Designing a minibinder for an SMI1/KNR4 family protein from Bacteroidota

Target sequence: MDVEKLFDEIDGKPQELTEDNLIKFQNEWNLPLSDVEIDDLKKNDIKPSYWTDKTYGEWKPKKFEDWTFPKGNFPKEFIELIKGYSGCCFIKGEREFSIFAPNELRKMNIAYELPEYIDGAVSFGLDGSGNHIIFDMRPEDKDTEYKIYGVHSSYLEWEGAKLIANDFREFINGTENIDELVNG

Starting binder: MRHDLGPIDRPASADGDSPDPDPVPEVDDIVSLAGFDEDFRVLDVQYDIGDLYHLHLRPVDSDDPRRVLVRIDDTRKPGGVVALRVEPR

Folding the sequences together gives this model.
């Protein structure tokens, strides 16, 4: 795949990912939350200062121990893209999106709480309009090419997700604005 | 204090050439978000794993207490975008 010819514009400095960091990413992105991760999440899951039970209901901590991650593997085209262009922003026609760097993808899925709200989704990027771009990894067959959905962060549920492409190759060749497809 | 927050963060690959990060907003600061026509007041700032933080935002002109957005930013490259509604638990 010739990434420089595929997109109209690539924003950011392309940086090749070392083989060791790529292996680390592929082995660690979907591990169950560690005790350290759970402790950090619990420490930060505190009742907001403006929260009143009359307005928002009884405050209850999230059960981070119940979070799971999909067991799938990323498409080869996605791996090829992040090897040379991790964390870049891409433009093709009216489509603009950024991808998470491999060392940040897990952290971003945790921080945006995808396991809490839209189980089976893996966010790999954002479109700049508040939409996550996600792999649908709900199928248990790890050899299935994942459909690509967009979902606005304010309605982070499968009901709010819109099909953008039938696989990652179709997604990176598409030119339609993602926000128009998701919210239009 | 007023902050203008963008929709997309800079890629991490430019760390050596990146400008200094913007200050983290504080409670009662006013923010504007790219893609939104209204200003928001910061209700709370909560730190998350790593270098991420959550801004709890209410539109300045809204009297609906349930209209709260949560924006997640990164102290190393502020300007990330997520808007979540606060849900009863």
């Amino acid at each position: 795949m010739d990434v420089e010819k595929l997109f109209d514009e690539i924003d950011g400095k392309p940086q090749e990912l070392t083989e060791d960091n790529l292996i680390k990413f592929q082995n660690e992105w979907n591990l169950p939350l560690s005790d350290v991760e759970i402790d950090d999440l619990k420490k930060n899951d505190i009742k907001p200062s403006y929260w009143t039970d009359k307005t928002y209901g009884e405050w209850k901590p999230k059960k981070f121990e119940d979070w799971t991650f999909p067991k799938g593997n990323f498409p080869k085209e996605f791996i090829e893209l992040i090897k040379g262009y991790s964390g870049c922003c891409f433009i093709k026609g009216e489509r603009e999106f950024s991808i998470f760097a491999p060392n940040e993808l897990r952290k971003m899925n945790i921080a945006y709480e995808l396991p809490e709200y839209i189980d089976g989704a893996v966010s790999f990027g954002l479109d700049g309009s508040g939409n996550h771009i996600i792999f649908d990894m709900r199928p248990e067959d790890k050899d299935t090419e994942y459909k690509i959905y967009g979902v606005h962060s304010s309605y982070l549920e499968w009901e709010g997700a819109k099909l953008i492409a039938n696989d990652f190759r179709e997604f990176i060749n598409g030119t339609e604005n993602i926000d128009e497809l998701v919210n239009g | 204090m007023r902050h203008d927050l963008g929709p997309i963060d800079r890629p991490a690959s430019a760390d050596g050439d990146s400008p200094d990060p913007d200050p983290v907003p504080e409670v009662d600061d006013i923010v504007s978000l790219a893609g939104f026509d209204e200003d928001f007041r910061v209700l709370d700032v909560q730190y998350d794993i790593g270098d991420l933080y959550h801004l709890h935002l209410r539109p300045v002109d809204s009297d609906d207490p349930r209209r709260v957005l949560v924006r997640i930013d990164d102290t190393r490259k502020p300007g990330g975008v997520v808007a979540l509604r606060v849900e009863p638990r």

All structures and mutation effects described here are inferred from computer predictions, and none is measured.

1. Is the binder variant S13→T/D44→F likely to gain or lose affinity for the target? Result: Likely to lose a great deal. In the starting design, our reference, strand residue D44 hydrogen-bonds to the target's S49 backbone and rests against its Y50, while loop residue S13 has no lasting contact. The candidate cannot be placed reliably on the target, so the contacts do not reveal which mutation is responsible.

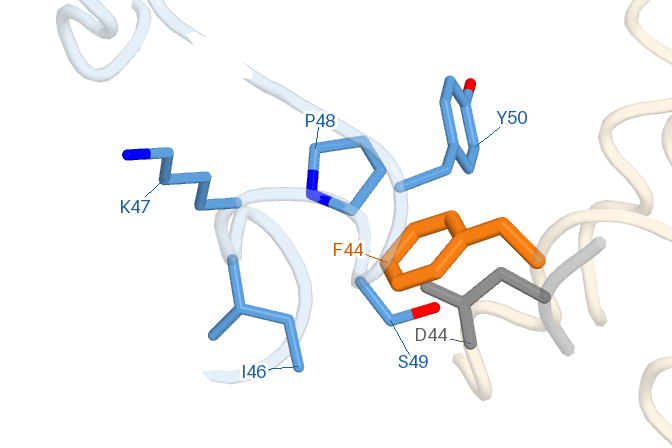
D44→F near target P48, S49 and Y50, with the old side chain gray, the new one orange and target residues blue. In every panel, a dashed line is a polar contact in that particular model; the text follows the consensus of the predictions, so the two can differ.

2. Is D48→V/I72→F likely to strengthen binding? Result: Yes, likely. Binder D48 only grazes the target, whereas V48 makes a backbone hydrogen bond to target N44, replacing one from binder Y47. On another strand, I72 lies against target Y112, and the larger F72 also covers A111. Valine suits a strand and phenylalanine a nonpolar patch, so either could help. This candidate becomes the reference.

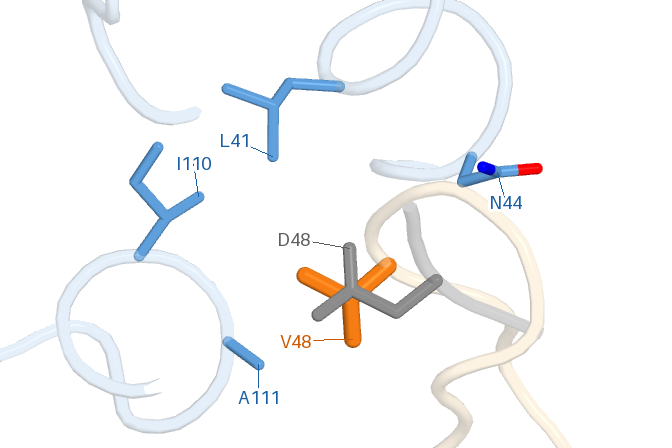
D48→V beside target L41, N44, I110 and A111.

3. Does K77→N/P88→Q favour binding or disfavour it? Result: Neither, the prediction suggests. Binder loop position 77 makes no consistent contact either way. P88 sits against target W51 and Y56 and glutamine gives this up, so that contact seems dispensable. The reference stays.

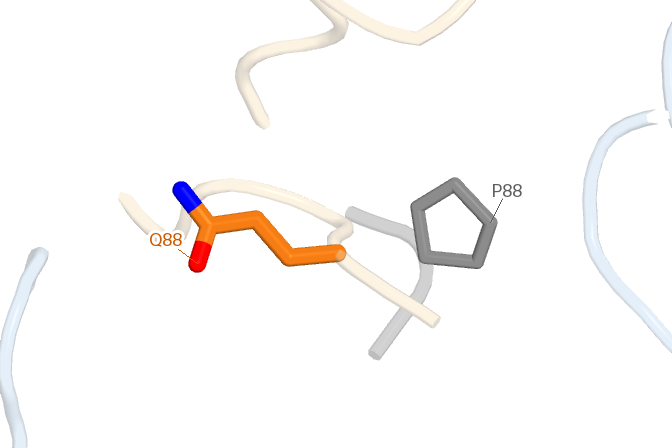
P88→Q, with no target residue near enough to draw.

4. What effect is D9→T/L84→S expected to have on binding? Result: Little either way. In a binder loop, D9 meets target G128, which threonine only brushes. Strand residue L84 has backbone hydrogen bonds with target S153 and S154, and these fade with serine. Neither contact appears essential, and the reference is kept.

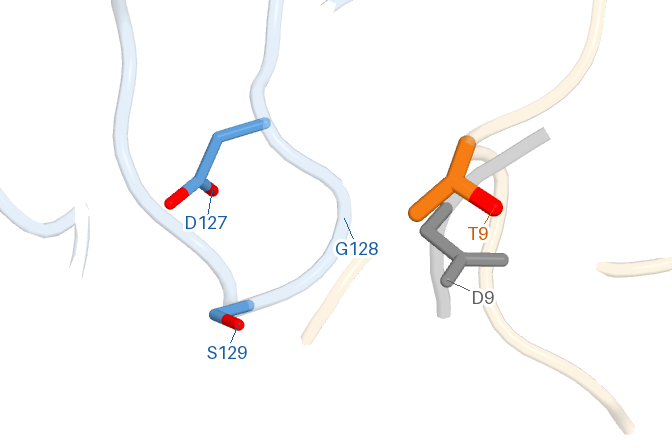
D9→T beside target D127, G128 and S129.

5. What is the predicted binding outcome of I8→Q/R89→N? Result: No meaningful shift. Both isoleucine and glutamine at binder position 8 merely skim the target around G128. The binder's terminal R89 loses its salt bridge to target E157, and its R85 loses one to E113. Exposed charge pairs often contribute little because water competes for them, which may apply here. The reference is unchanged.

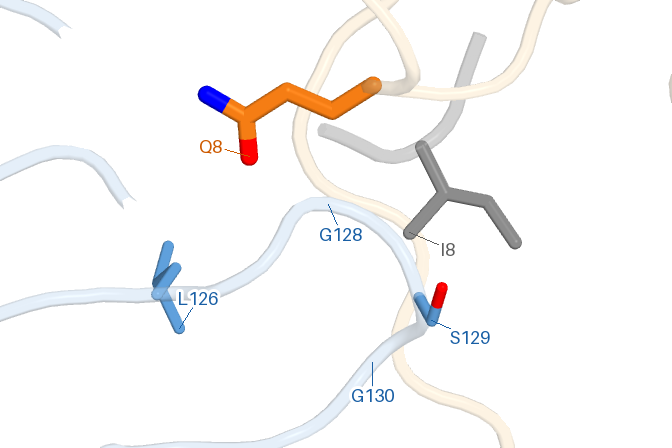
I8→Q near target G128, S129 and G130.

6. Is the D44→Q/L84→K variant likely to gain or lose affinity? Result: Likely to lose affinity. Binder Q44 keeps the contacts with target P48 and S49 but leaves Y50. K84 trades backbone bonds with target S153 and S154 for contact with Y117. The binder shifts, and its L43 and Q46 lose hydrogen bonds to the target's loop at S49 and I46. Either mutation could drive this, and neither is kept.

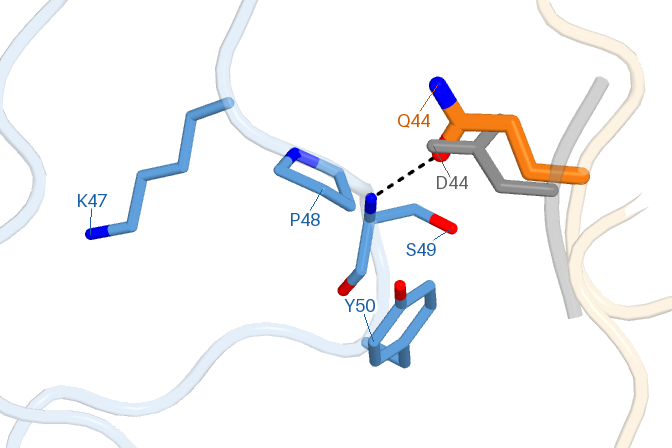
D44→Q beside target P48, S49 and Y50.

7. Is D9→Y/V86→G likely to strengthen binding? Result: No, it is probably neutral. In place of D9's contact with target G128, the tyrosine reaches the hydrophobic F100, M108 and L126. Glycine removes the binder's faint touch on target S154, and the binder repositions. The new packing brings no net benefit, though a cost from glycine in a strand could mask one. The reference stands.

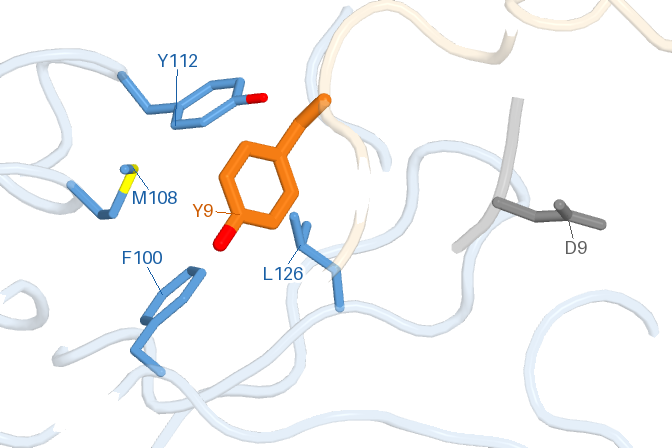
D9→Y among target F100, M108, Y112 and L126.

8. Does D44→F/H54→Y favour binding or disfavour it? Result: It is predicted to favour it. Binder F44 gives up the aspartate's hydrogen bond but spreads across target I46, P48, S49 and Y50, a largely nonpolar surface that plausibly suits a ring. Y54 keeps the histidine's bond to the target's A111 backbone. D44→F also appears in candidate 1, so its effect seems to depend on the accompanying residues. This is the new reference.

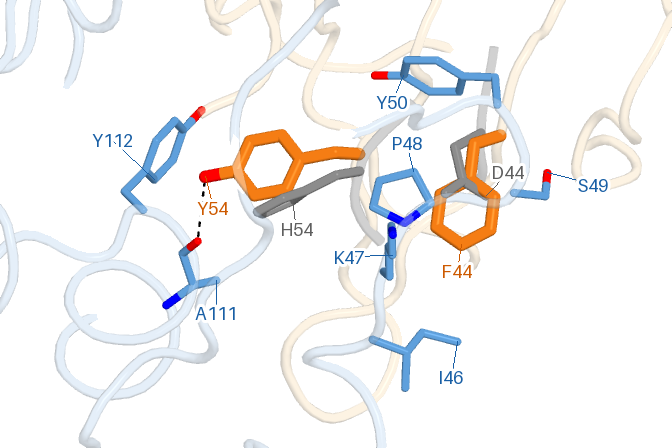
D44→F/H54→Y with target I46, P48, S49, Y50, A111 and Y112.

9. How is F44→Q/F72→I expected to affect binding? Result: It strongly disfavours binding in the model. The reference has binder F44 on the target loop from I46 to Y50, and F72 on target M108, A111 and Y112. With both rings gone, no dependable bound arrangement emerges. They may anchor the binder, although their separate shares are unknown. Both are retained.

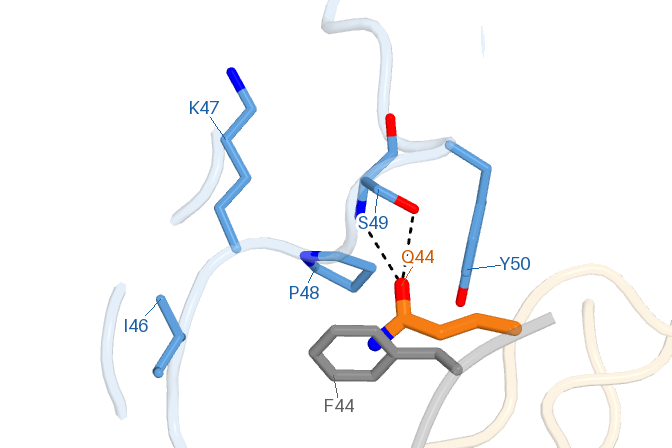
F44→Q near target I46, P48, S49 and Y50.

10. What is the predicted binding outcome of I49→L/R89→Y? Result: No appreciable change. Binder I49 nestles against E37, L41, I110 and A111 on the target's helices, while leucine settles against K107 and I110. Position 89 has no stable contact with either side chain. The site at 49 apparently accepts both aliphatic shapes, and the reference stays.

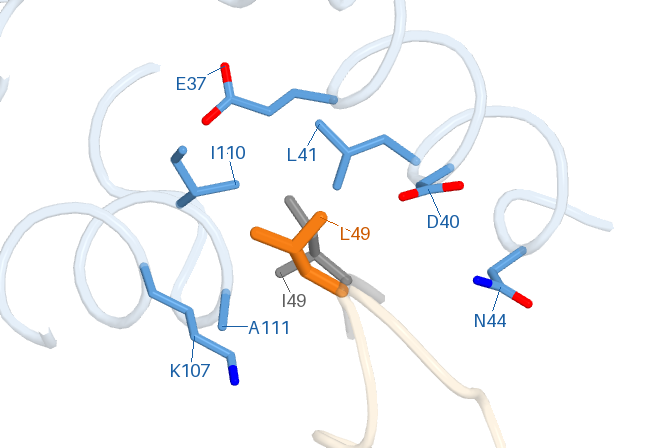
I49→L among target E37, L41, K107, I110 and A111.

11. Is the A14→E/L43→F variant likely to gain or lose affinity? Result: Likely to lose it, and heavily. Binder strand residue L43 leans on target Y50, and loop residue A14 just reaches target Q15. A bulkier ring might crowd Y50, but the candidate's placement is too uncertain to separate that from the added charge. It is set aside.

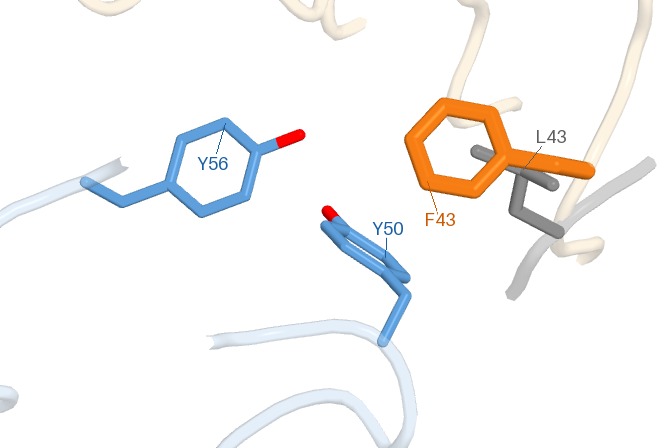
L43→F beside target Y50 and Y56.

12. Is L52→E/D74→E likely to strengthen binding? Result: No, it probably weakens it greatly. Binder L52 extends from a strand onto target K107, M108 and A111, whereas loop residue D74 hardly meets M108. No convincing complex is predicted. Burying a charge where leucine sits is the likelier cause, since D74→E is a conservative change. The reference is kept.

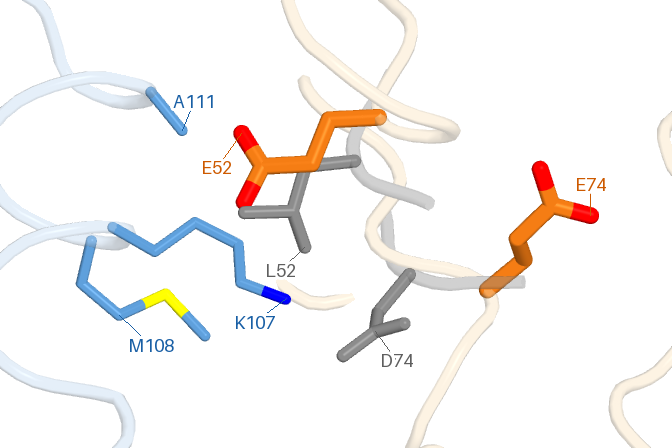
L52→E/D74→E near target K107, M108 and A111.

13. Does L52→D/P88→F favour binding or disfavour it? Result: It is predicted to disfavour it sharply. Again an acid replaces the binder leucine on target K107, M108 and A111, and again the binding geometry is unresolved. Binder P88 has no persistent contact in this reference. Together, candidates 12 and 13 suggest that this patch needs a nonpolar partner despite the nearby lysine. The reference holds.

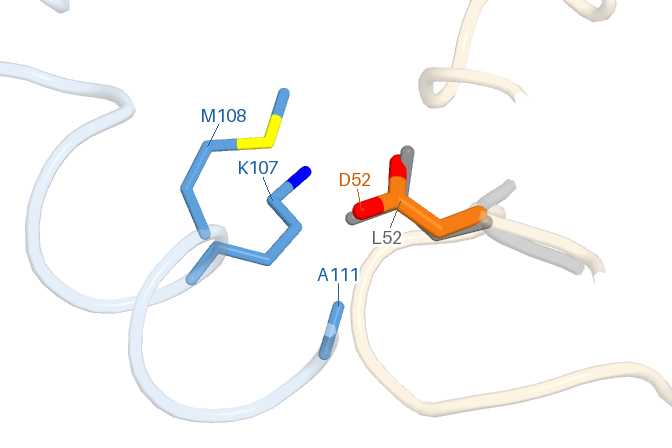
L52→D near target K107, M108 and A111.

14. What effect is P11→I/R66→E expected to have on binding? Result: Essentially none. Binder P11 touches target S98, and isoleucine moves onto F100 and L126. Binder loop residue R66 loses its light contact with target T55 and Y56. As in candidate 7, reaching the F100 patch yields no net gain, so the reference remains.

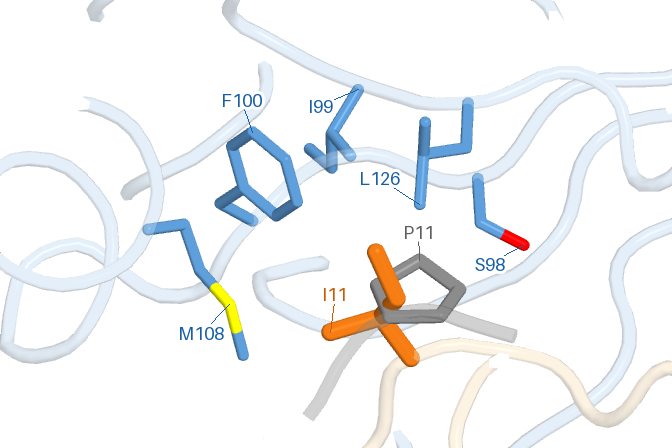
P11→I near target S98, F100 and L126.

15. What is the predicted binding outcome of Y54→H/R71→V? Result: An improvement. The restored binder H54 keeps the bond to the target's A111 backbone and also lies against E113. Binder Q46 and A83 gain hydrogen bonds with target N44 and S153. Position 71 has no regular target contact before or after, so any benefit from valine is probably indirect, perhaps a steadier strand. This candidate becomes the reference.

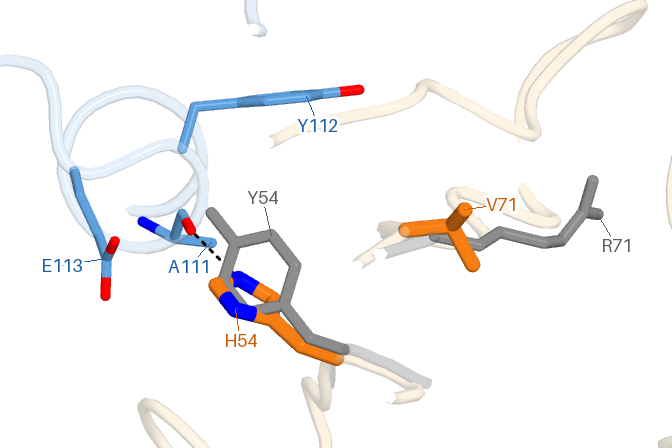
Y54→H/R71→V with target A111, Y112 and E113.

16. Is the L52→I/R85→N variant likely to gain or lose affinity? Result: Likely to lose affinity. Binder I52 meets the same target residues as leucine, K107, M108 and A111, but binder F72 leaves M108 and G50 loses its backbone bond to target D40. N85 drops the salt bridge to target E113. That bridge also disappears in candidate 5 without evident cost, so isoleucine's different branching may be the problem, though it is not tested alone. The reference is kept.

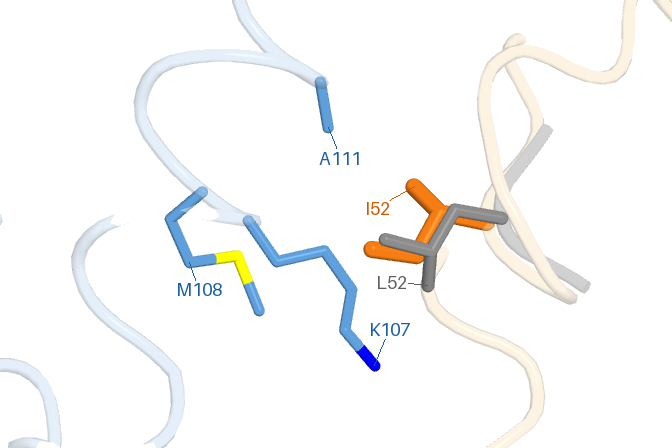
L52→I beside target K107, M108 and A111.

The best design is candidate 15, which carries D44→F/D48→V/R71→V/I72→F and is predicted to bind far better than the start.

Final binder: MRHDLGPIDRPASADGDSPDPDPVPEVDDIVSLAGFDEDFRVLFVQYVIGDLYHLHLRPVDSDDPRRVLVVFDDTRKPGGVVALRVEPR

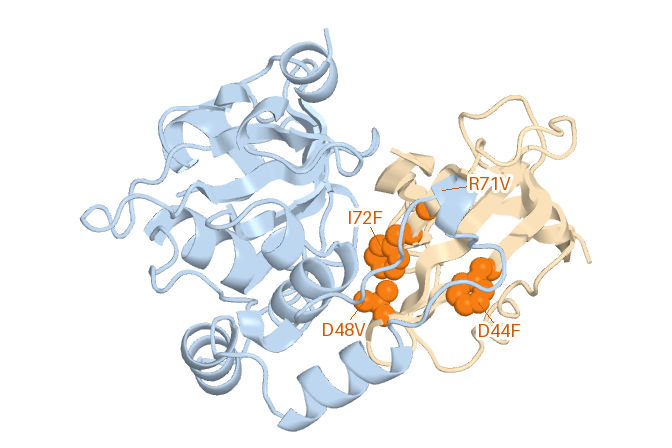
The final complex, with the target pale blue, the binder pale orange and the side chains that differ from the start as orange spheres.

For this target, the predictions favour nonpolar side chains presented by the binder's strands to two main surfaces. On the target loop from I46 to Y50, they favour an aromatic ring at binder position 44, provided the rest of the sequence supports it, with L43, H56 and V68 around target Y50. On the target helix from K107 to Y112, they favour leucine at binder position 52, phenylalanine at 72, and isoleucine or leucine at 49. Hydrogen bonds complete the modelled interface, joining binder V48 to target N44, and binder H54 to the backbone of target A111.

The predictions argue against acids at binder position 52 and against removing both phenylalanines. They also suggest caution with I52, F43, and Q44 paired with K84. Changes at binder positions 8, 9, 11, 66 and 89 make little computed difference. Because every mutation is tried with a partner, these preferences for individual residues remain inferences.